Student: The target is bacterial ATP synthase subunit delta: MHTTKAARRYATALLELAKERDELEEILEDIKLVQNTLKDSKELVTFLRSPVIKFDDKAAVLEKLFFDKFQEPTRLFVKLVARKDRINLLDQITDAFIQLYKKHVGIITVDVFVAEEISDEQRQLLHQKLEDKTQKKVELNVTVDASLKGGMAVRIDDTVIDGTVKHQLAKLEESLLSTVVE

The starting binder is a nanobody: QVQLQESGGGLVQPGGSLRLSCAASGRTKLSPAVGWFRQAPGKGREFVASIRRRYGITDYTDSVKGRFTISRDNAKNTMYLQMNNLKPEDTATYYCARRRPFAESNYPDDYEHWGQGTQVTVSS

How does it sit?

Tutor: Every structure and binding outcome here is computed rather than measured. Numbering runs sequentially along each chain, with no antibody scheme. The binder's CDR1 and CDR2 loops face an acidic stretch of the target, from Asp22 to Asp30. In CDR3, binder Phe102 nestles among target residues including Leu28, Ile98, Tyr101 and Ile107, while charged side chains form salt bridges.

Student: The first mutant changes binder Arg53 to His and Tyr107 to His. The arginine rests on target Glu26, and the tyrosine hydrogen-bonds to target Asp120. Is the effect on affinity enhancing, neutral or detrimental?

Tutor: Detrimental, by prediction. No reliable pose emerges, so neither mutation can be singled out. The starting design stays the parent, meaning the best so far.

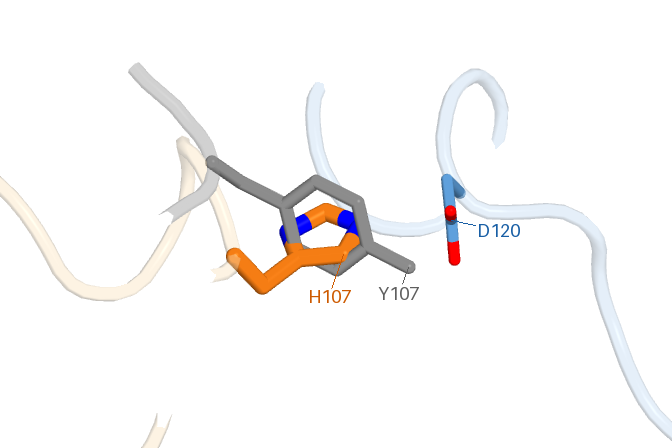
Binder Tyr107 to His beside target Asp120, with the old side chain gray, the new one orange and target residues blue. These views use one predicted model apiece and draw its polar contacts as dashes; a bond that most other predictions lack is treated as absent in the text.

Student: Binder Ser31 grazes target Glu25 and Glu29. With Ser31 to Lys, does the binder hold on any differently?

Tutor: Yes, it is predicted to lose some hold. Lysine seems a natural partner for glutamates, but its placement is too uncertain to explain the result.

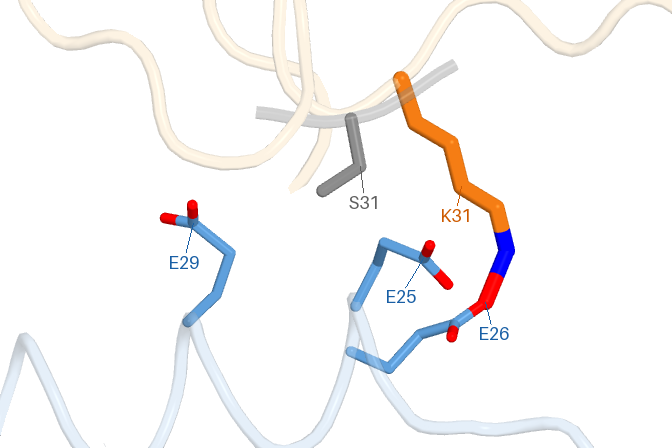
Binder Ser31 to Lys near target Glu25, Glu26 and Glu29.

Student: Binder Glu112 forms a salt bridge with target Lys137. True or false: Glu112 to Gln changes binding very little.

Tutor: False; predicted binding deteriorates. There is no dependable pose, though losing the charge that pairs with that lysine is a plausible cause.

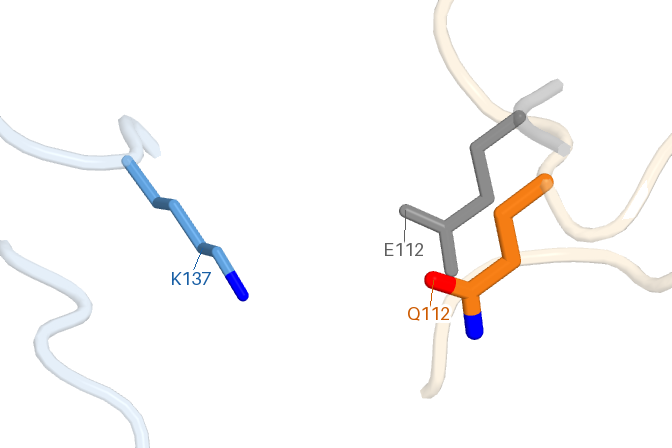
Binder Glu112 to Gln beside target Lys137.

Student: How would you describe the impact of binder Ser31 to Val, back at that faint contact with target Glu25 and Glu29?

Tutor: Strongly positive, the prediction says, and this becomes the parent. Valine packs against both glutamates, although binder Arg98 loses its salt bridge to target Glu25. A compact nonpolar group probably suits the carbon stems of these acidic side chains.

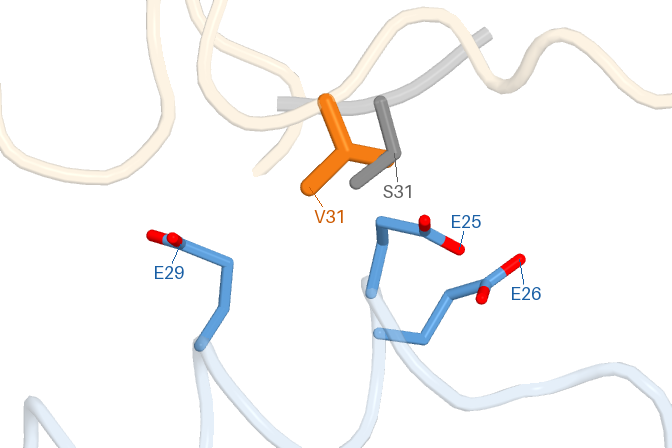
Binder Ser31 to Val near target Glu25, Glu26 and Glu29.

Student: Binder Arg100 pairs with target Glu131, and binder Asp109 with target Arg123. How would you classify Arg100 to Leu plus Asp109 to Glu?

Tutor: Severely detrimental in the model, with no trustworthy pose. Leucine cannot form a salt bridge, and glutamate keeps the charge but lengthens the reach, so either could be responsible.

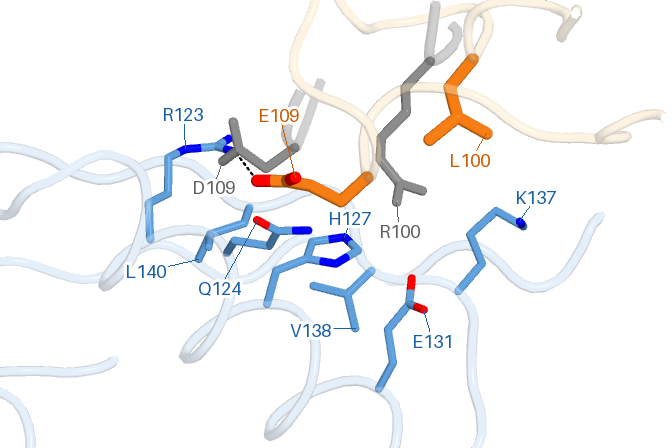
Binder Arg100 to Leu and Asp109 to Glu, with target residues including Arg123 and Glu131.

Student: Binder Pro32 lies against target Glu29. Does Pro32 to Ala alter the grip?

Tutor: Yes, the predicted grip weakens. Alanine hardly reaches that glutamate, and the lost packing seems to outweigh a new contact between binder Tyr107 and target Arg123.

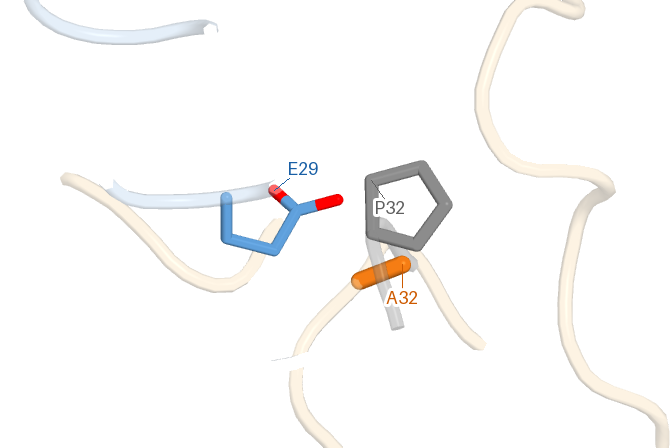
Binder Pro32 to Ala beside target Glu29.

Student: Binder Pro101 touches target Tyr101, and its backbone hydrogen-bonds to target Lys32. Binder Phe102 occupies the neighboring, largely nonpolar patch. True or false: Pro101 to Leu with Phe102 to Trp makes little difference.

Tutor: False; computed binding deteriorates sharply. Leucine meets target Glu25 and Leu28 instead, without the backbone bond. Tryptophan keeps target Tyr101, Ile107 and Glu139 but misses the rest of the patch. Together they may be too bulky to seat well.

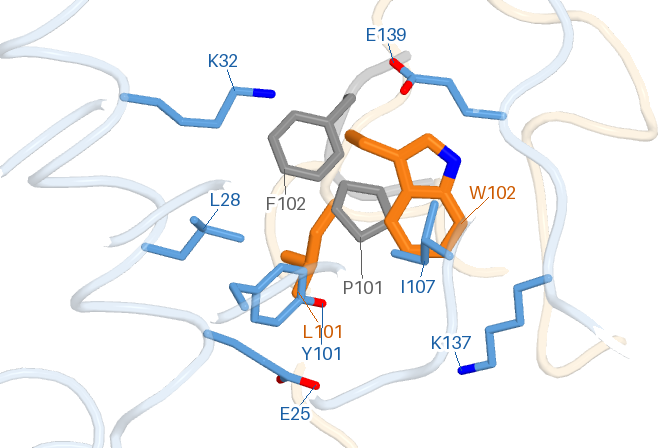
Binder Pro101 to Leu and Phe102 to Trp, with target residues including Leu28, Lys32 and Tyr101.

Student: Binder Arg54 pairs with target Asp30 and bonds to the target backbone at Glu29 and Lys69. Binder Tyr107 leans on target Asp120. What is the impact of Arg54 to Lys with Tyr107 to Leu?

Tutor: Most likely negligible, by prediction, so the parent stays. Lysine retains the bonds to target Asp30 and Lys69, and leucine still meets target Asp120. Each apparently covers much of its predecessor's job.

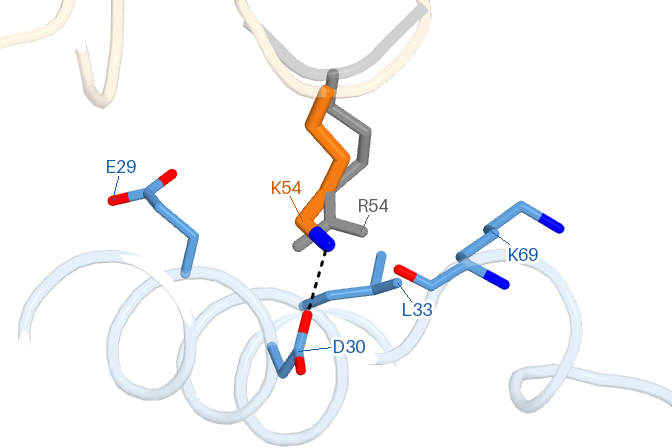
Binder Arg54 to Lys among target Glu29, Asp30, Leu33 and Lys69.

Student: Binder Asp109 bridges to target Arg123, while binder Glu112 now only brushes target Lys137. Is Asp109 to Thr with Glu112 to Ile enhancing, neutral or detrimental?

Tutor: Predicted to be highly detrimental. Removing two negative charges near basic target residues may be the cause, but the mutant cannot be placed with confidence.

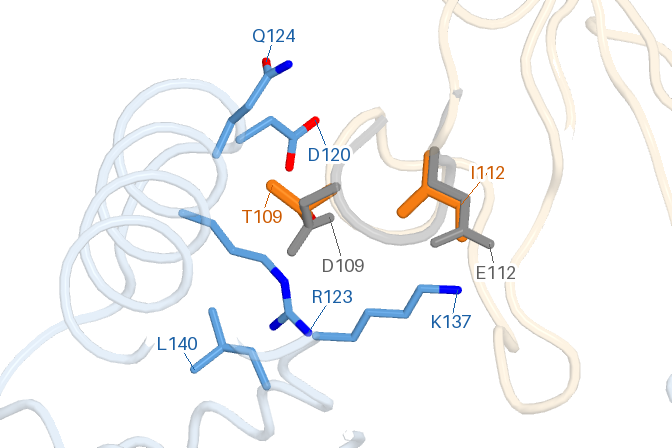
Binder Asp109 to Thr and Glu112 to Ile, laid onto the parent's pose near target Arg123 and Lys137.

Student: Binder Arg53 now just skims target Glu26 and Gln71, as binder Pro108 does target Gln124. With Arg53 to Tyr and Pro108 to Ala, does it hold on differently?

Tutor: Yes, it is expected to hold on better, and both mutations carry forward. Tyrosine lies against target Glu26 and hydrogen-bonds to target Gln71. Alanine makes no lasting contact, but binder Asp109 gains a hydrogen bond to target His127. The tyrosine's contacts, a more flexible CDR3, or both could contribute.

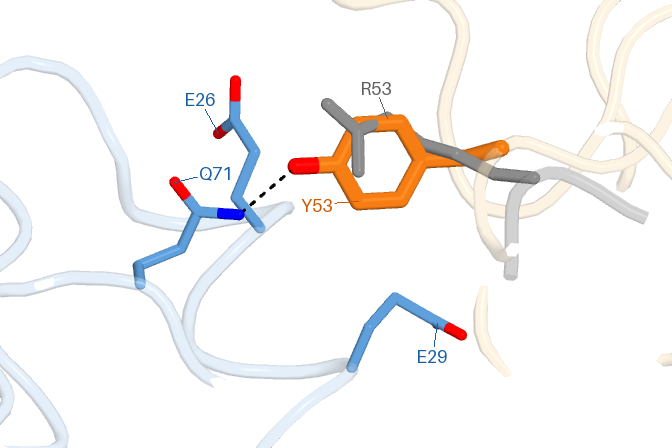
Binder Arg53 to Tyr near target Glu26, Glu29 and Gln71.

Student: Binder Arg98 sits near target Lys137, another positive charge. True or false: Arg98 to Leu changes binding very little.

Tutor: False; modelled binding falls steeply. Leucine finds no steady partner, and binder Tyr53 loses its contacts with target Glu26 and Gln71. The arginine's own contacts don't explain this; it may support the loops or complement the acidic surface nearby.

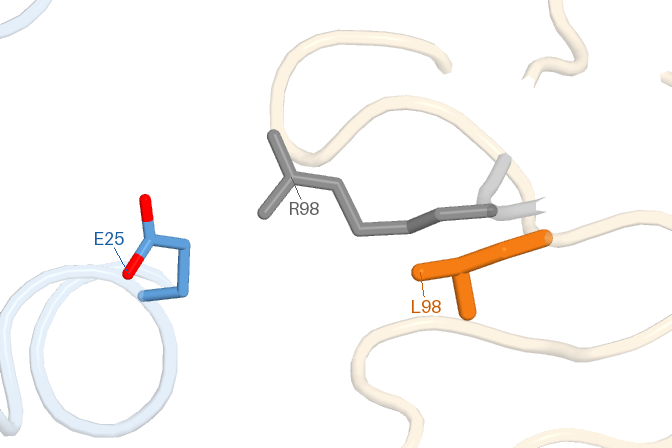
Binder Arg98 to Leu near target Glu25.

Student: Binder Pro32 still rests on target Glu29, and binder Phe102 on the patch around target Tyr101. How would you describe Pro32 to Val with Phe102 to Gln?

Tutor: Positive, according to the prediction, giving a new parent with a shifted pose. Valine contacts target Glu25 and Glu29, while glutamine keeps only target Tyr101, Lys102 and Ile107. Binder Arg45 and Arg52 gain hydrogen bonds, and binder Lys29 loses its salt bridge. The benefit may come from this overall reseating, so neither mutation earns sole credit.

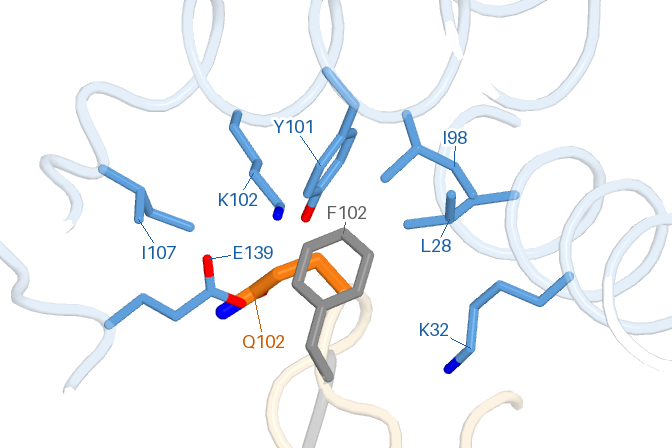
Binder Phe102 to Gln, with target residues including Tyr101, Lys102 and Ile107.

Student: Binder Tyr55 now hydrogen-bonds to target Glu29 and Asp30 and presses on target Leu33 and Lys69. Binder Arg100 engages target Glu131 and the backbone of target Val138. How would you classify Tyr55 to Val with Arg100 to Phe?

Tutor: Detrimental, as computed. Valine has no stable contact, and phenylalanine simply rests on target Lys137. Both give up polar bonds, which probably accounts for the decline.

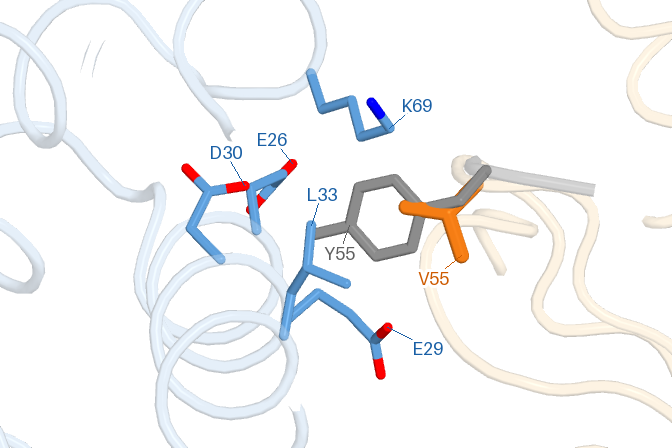
Binder Tyr55 to Val, with target residues including Glu29, Asp30 and Leu33.

Student: Binder Tyr55 has that same network, and binder Asp109 pairs with target Arg123. Does the hold change with Tyr55 to Asp and Asp109 to Ile?

Tutor: Yes, the predicted hold is far weaker, and the pose moves. The new aspartate makes no consistent contact, perhaps repelled by the acidic helix. Isoleucine touches target His127, Gln128 and Glu131 but cannot replace the salt bridge.

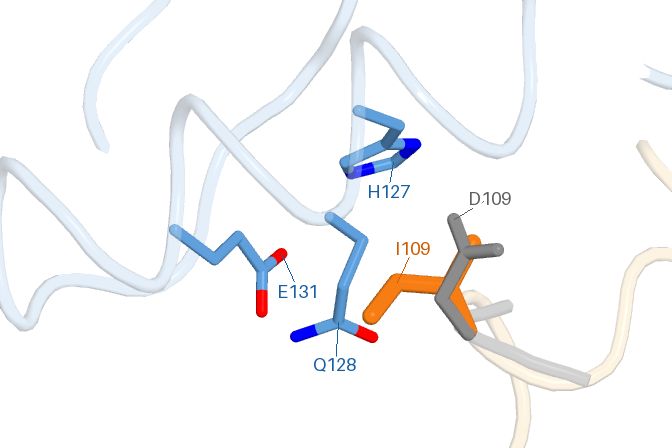
Binder Asp109 to Ile near target His127, Gln128 and Glu131, with the parent laid onto the new pose.

Student: Binder Arg54 bonds to target Asp30, Gln71 and nearby backbone, and binder Arg98 again pairs with target Glu25. True or false: Arg54 to Pro with Arg98 to Lys matters little.

Tutor: False; expected binding deteriorates greatly. In an altered pose, proline touches target Leu33, lysine pairs with target Glu29, and binder Val31 and Val32 lose packing. Proline cannot donate arginine's hydrogen bonds and may distort the loop, though the lysine could share the blame.

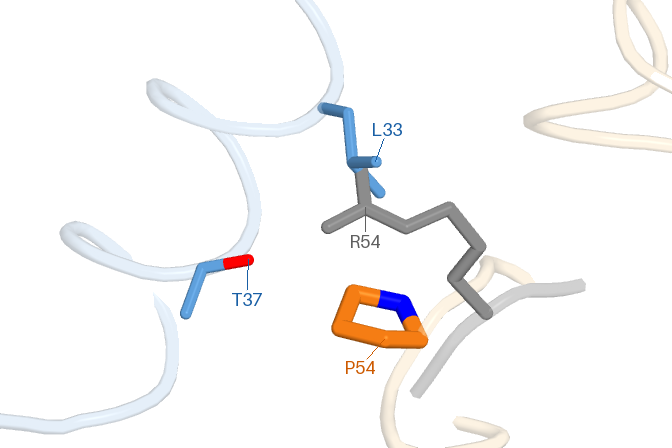
Binder Arg54 to Pro near target Leu33 and Thr37, with the parent laid onto the new pose.

Student: Binder Val31 sits against target Glu25 and Glu26, and binder Asp109 meets target Arg123 and His127. What is the impact of Val31 to Tyr with Asp109 to Gln?

Tutor: Strongly negative, in the model. Tyrosine settles on no target residue, and glutamine keeps the histidine contact without the salt bridge. An oversized ring and a missing charge are both plausible causes.

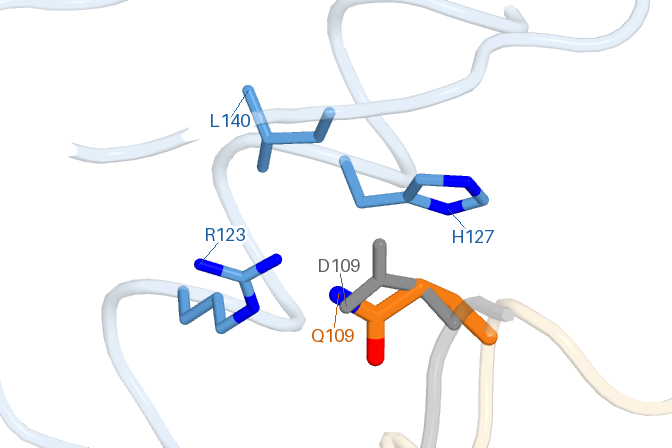
Binder Asp109 to Gln near target Arg123, His127 and Leu140.

Student: Binder Val32 contacts target Glu25 and Glu29, and binder Ala33 scarcely reaches the latter. Is Val32 to Gly with Ala33 to Val enhancing, neutral or detrimental?

Tutor: Very detrimental, by prediction. Glycine only grazes target Glu29, the new valine has no regular partner, and CDR2 loses hydrogen bonds to the target backbone. Packing in CDR1 may help position the neighboring loop.

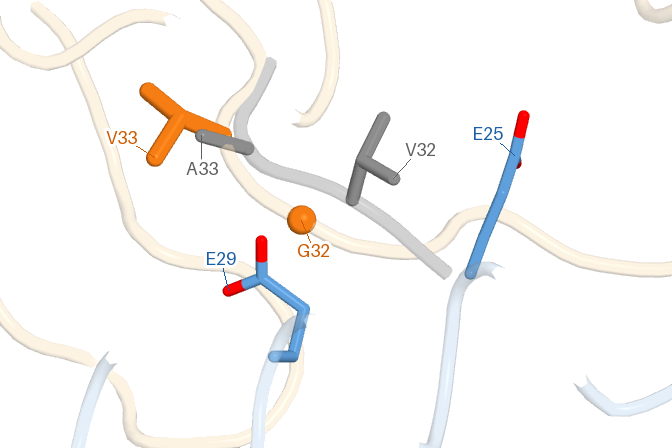
Binder Val32 to Gly and Ala33 to Val near target Glu25 and Glu29.

Student: Which design comes out best overall?

Tutor: The one carrying Ser31 to Val, Pro32 to Val, Arg53 to Tyr, Phe102 to Gln and Pro108 to Ala. It has a confidently modelled interface and is predicted to bind far better than the start. Its sequence is: QVQLQESGGGLVQPGGSLRLSCAASGRTKLVVAVGWFRQAPGKGREFVASIRYRYGITDYTDSVKGRFTISRDNAKNTMYLQMNNLKPEDTATYYCARRRPQAESNYADDYEHWGQGTQVTVSS

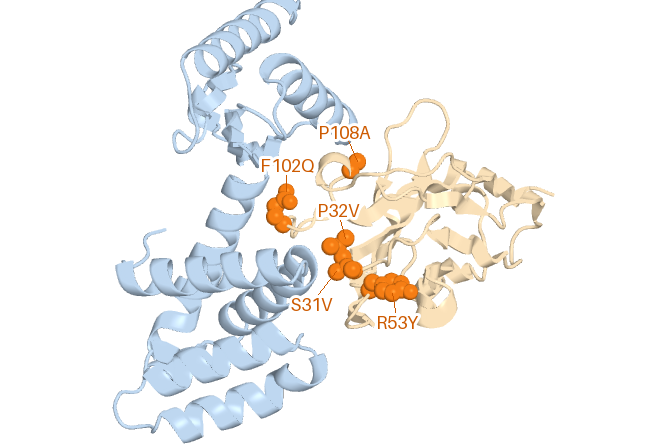
The final complex, with the target pale blue, the binder pale orange and side chains that differ from the start as orange spheres.

Student: So what does this target want from a binder?

Tutor: The predictions favor compact nonpolar side chains at binder positions 31 and 32, against target Glu25, Glu26 and Glu29. Valine at 31 has the clearest support, while lysine there and alanine at 32 fare worse.

Around that packing, they favor polar anchors: binder Arg54 and Tyr55 at target Asp30, binder Arg98 at target Glu25, binder Arg100 at target Glu131, and binder Asp109 at target Arg123. Of these, only Arg98 is mutated alone, so the others are less certain. Lysine seems tolerable at binder position 54, and position 102 need not be aromatic, at least alongside Val32.

They disfavor stripping those anchors of charge or hydrogen bonds, neutralizing binder Glu112, and enlarging binder positions 101 and 102 together.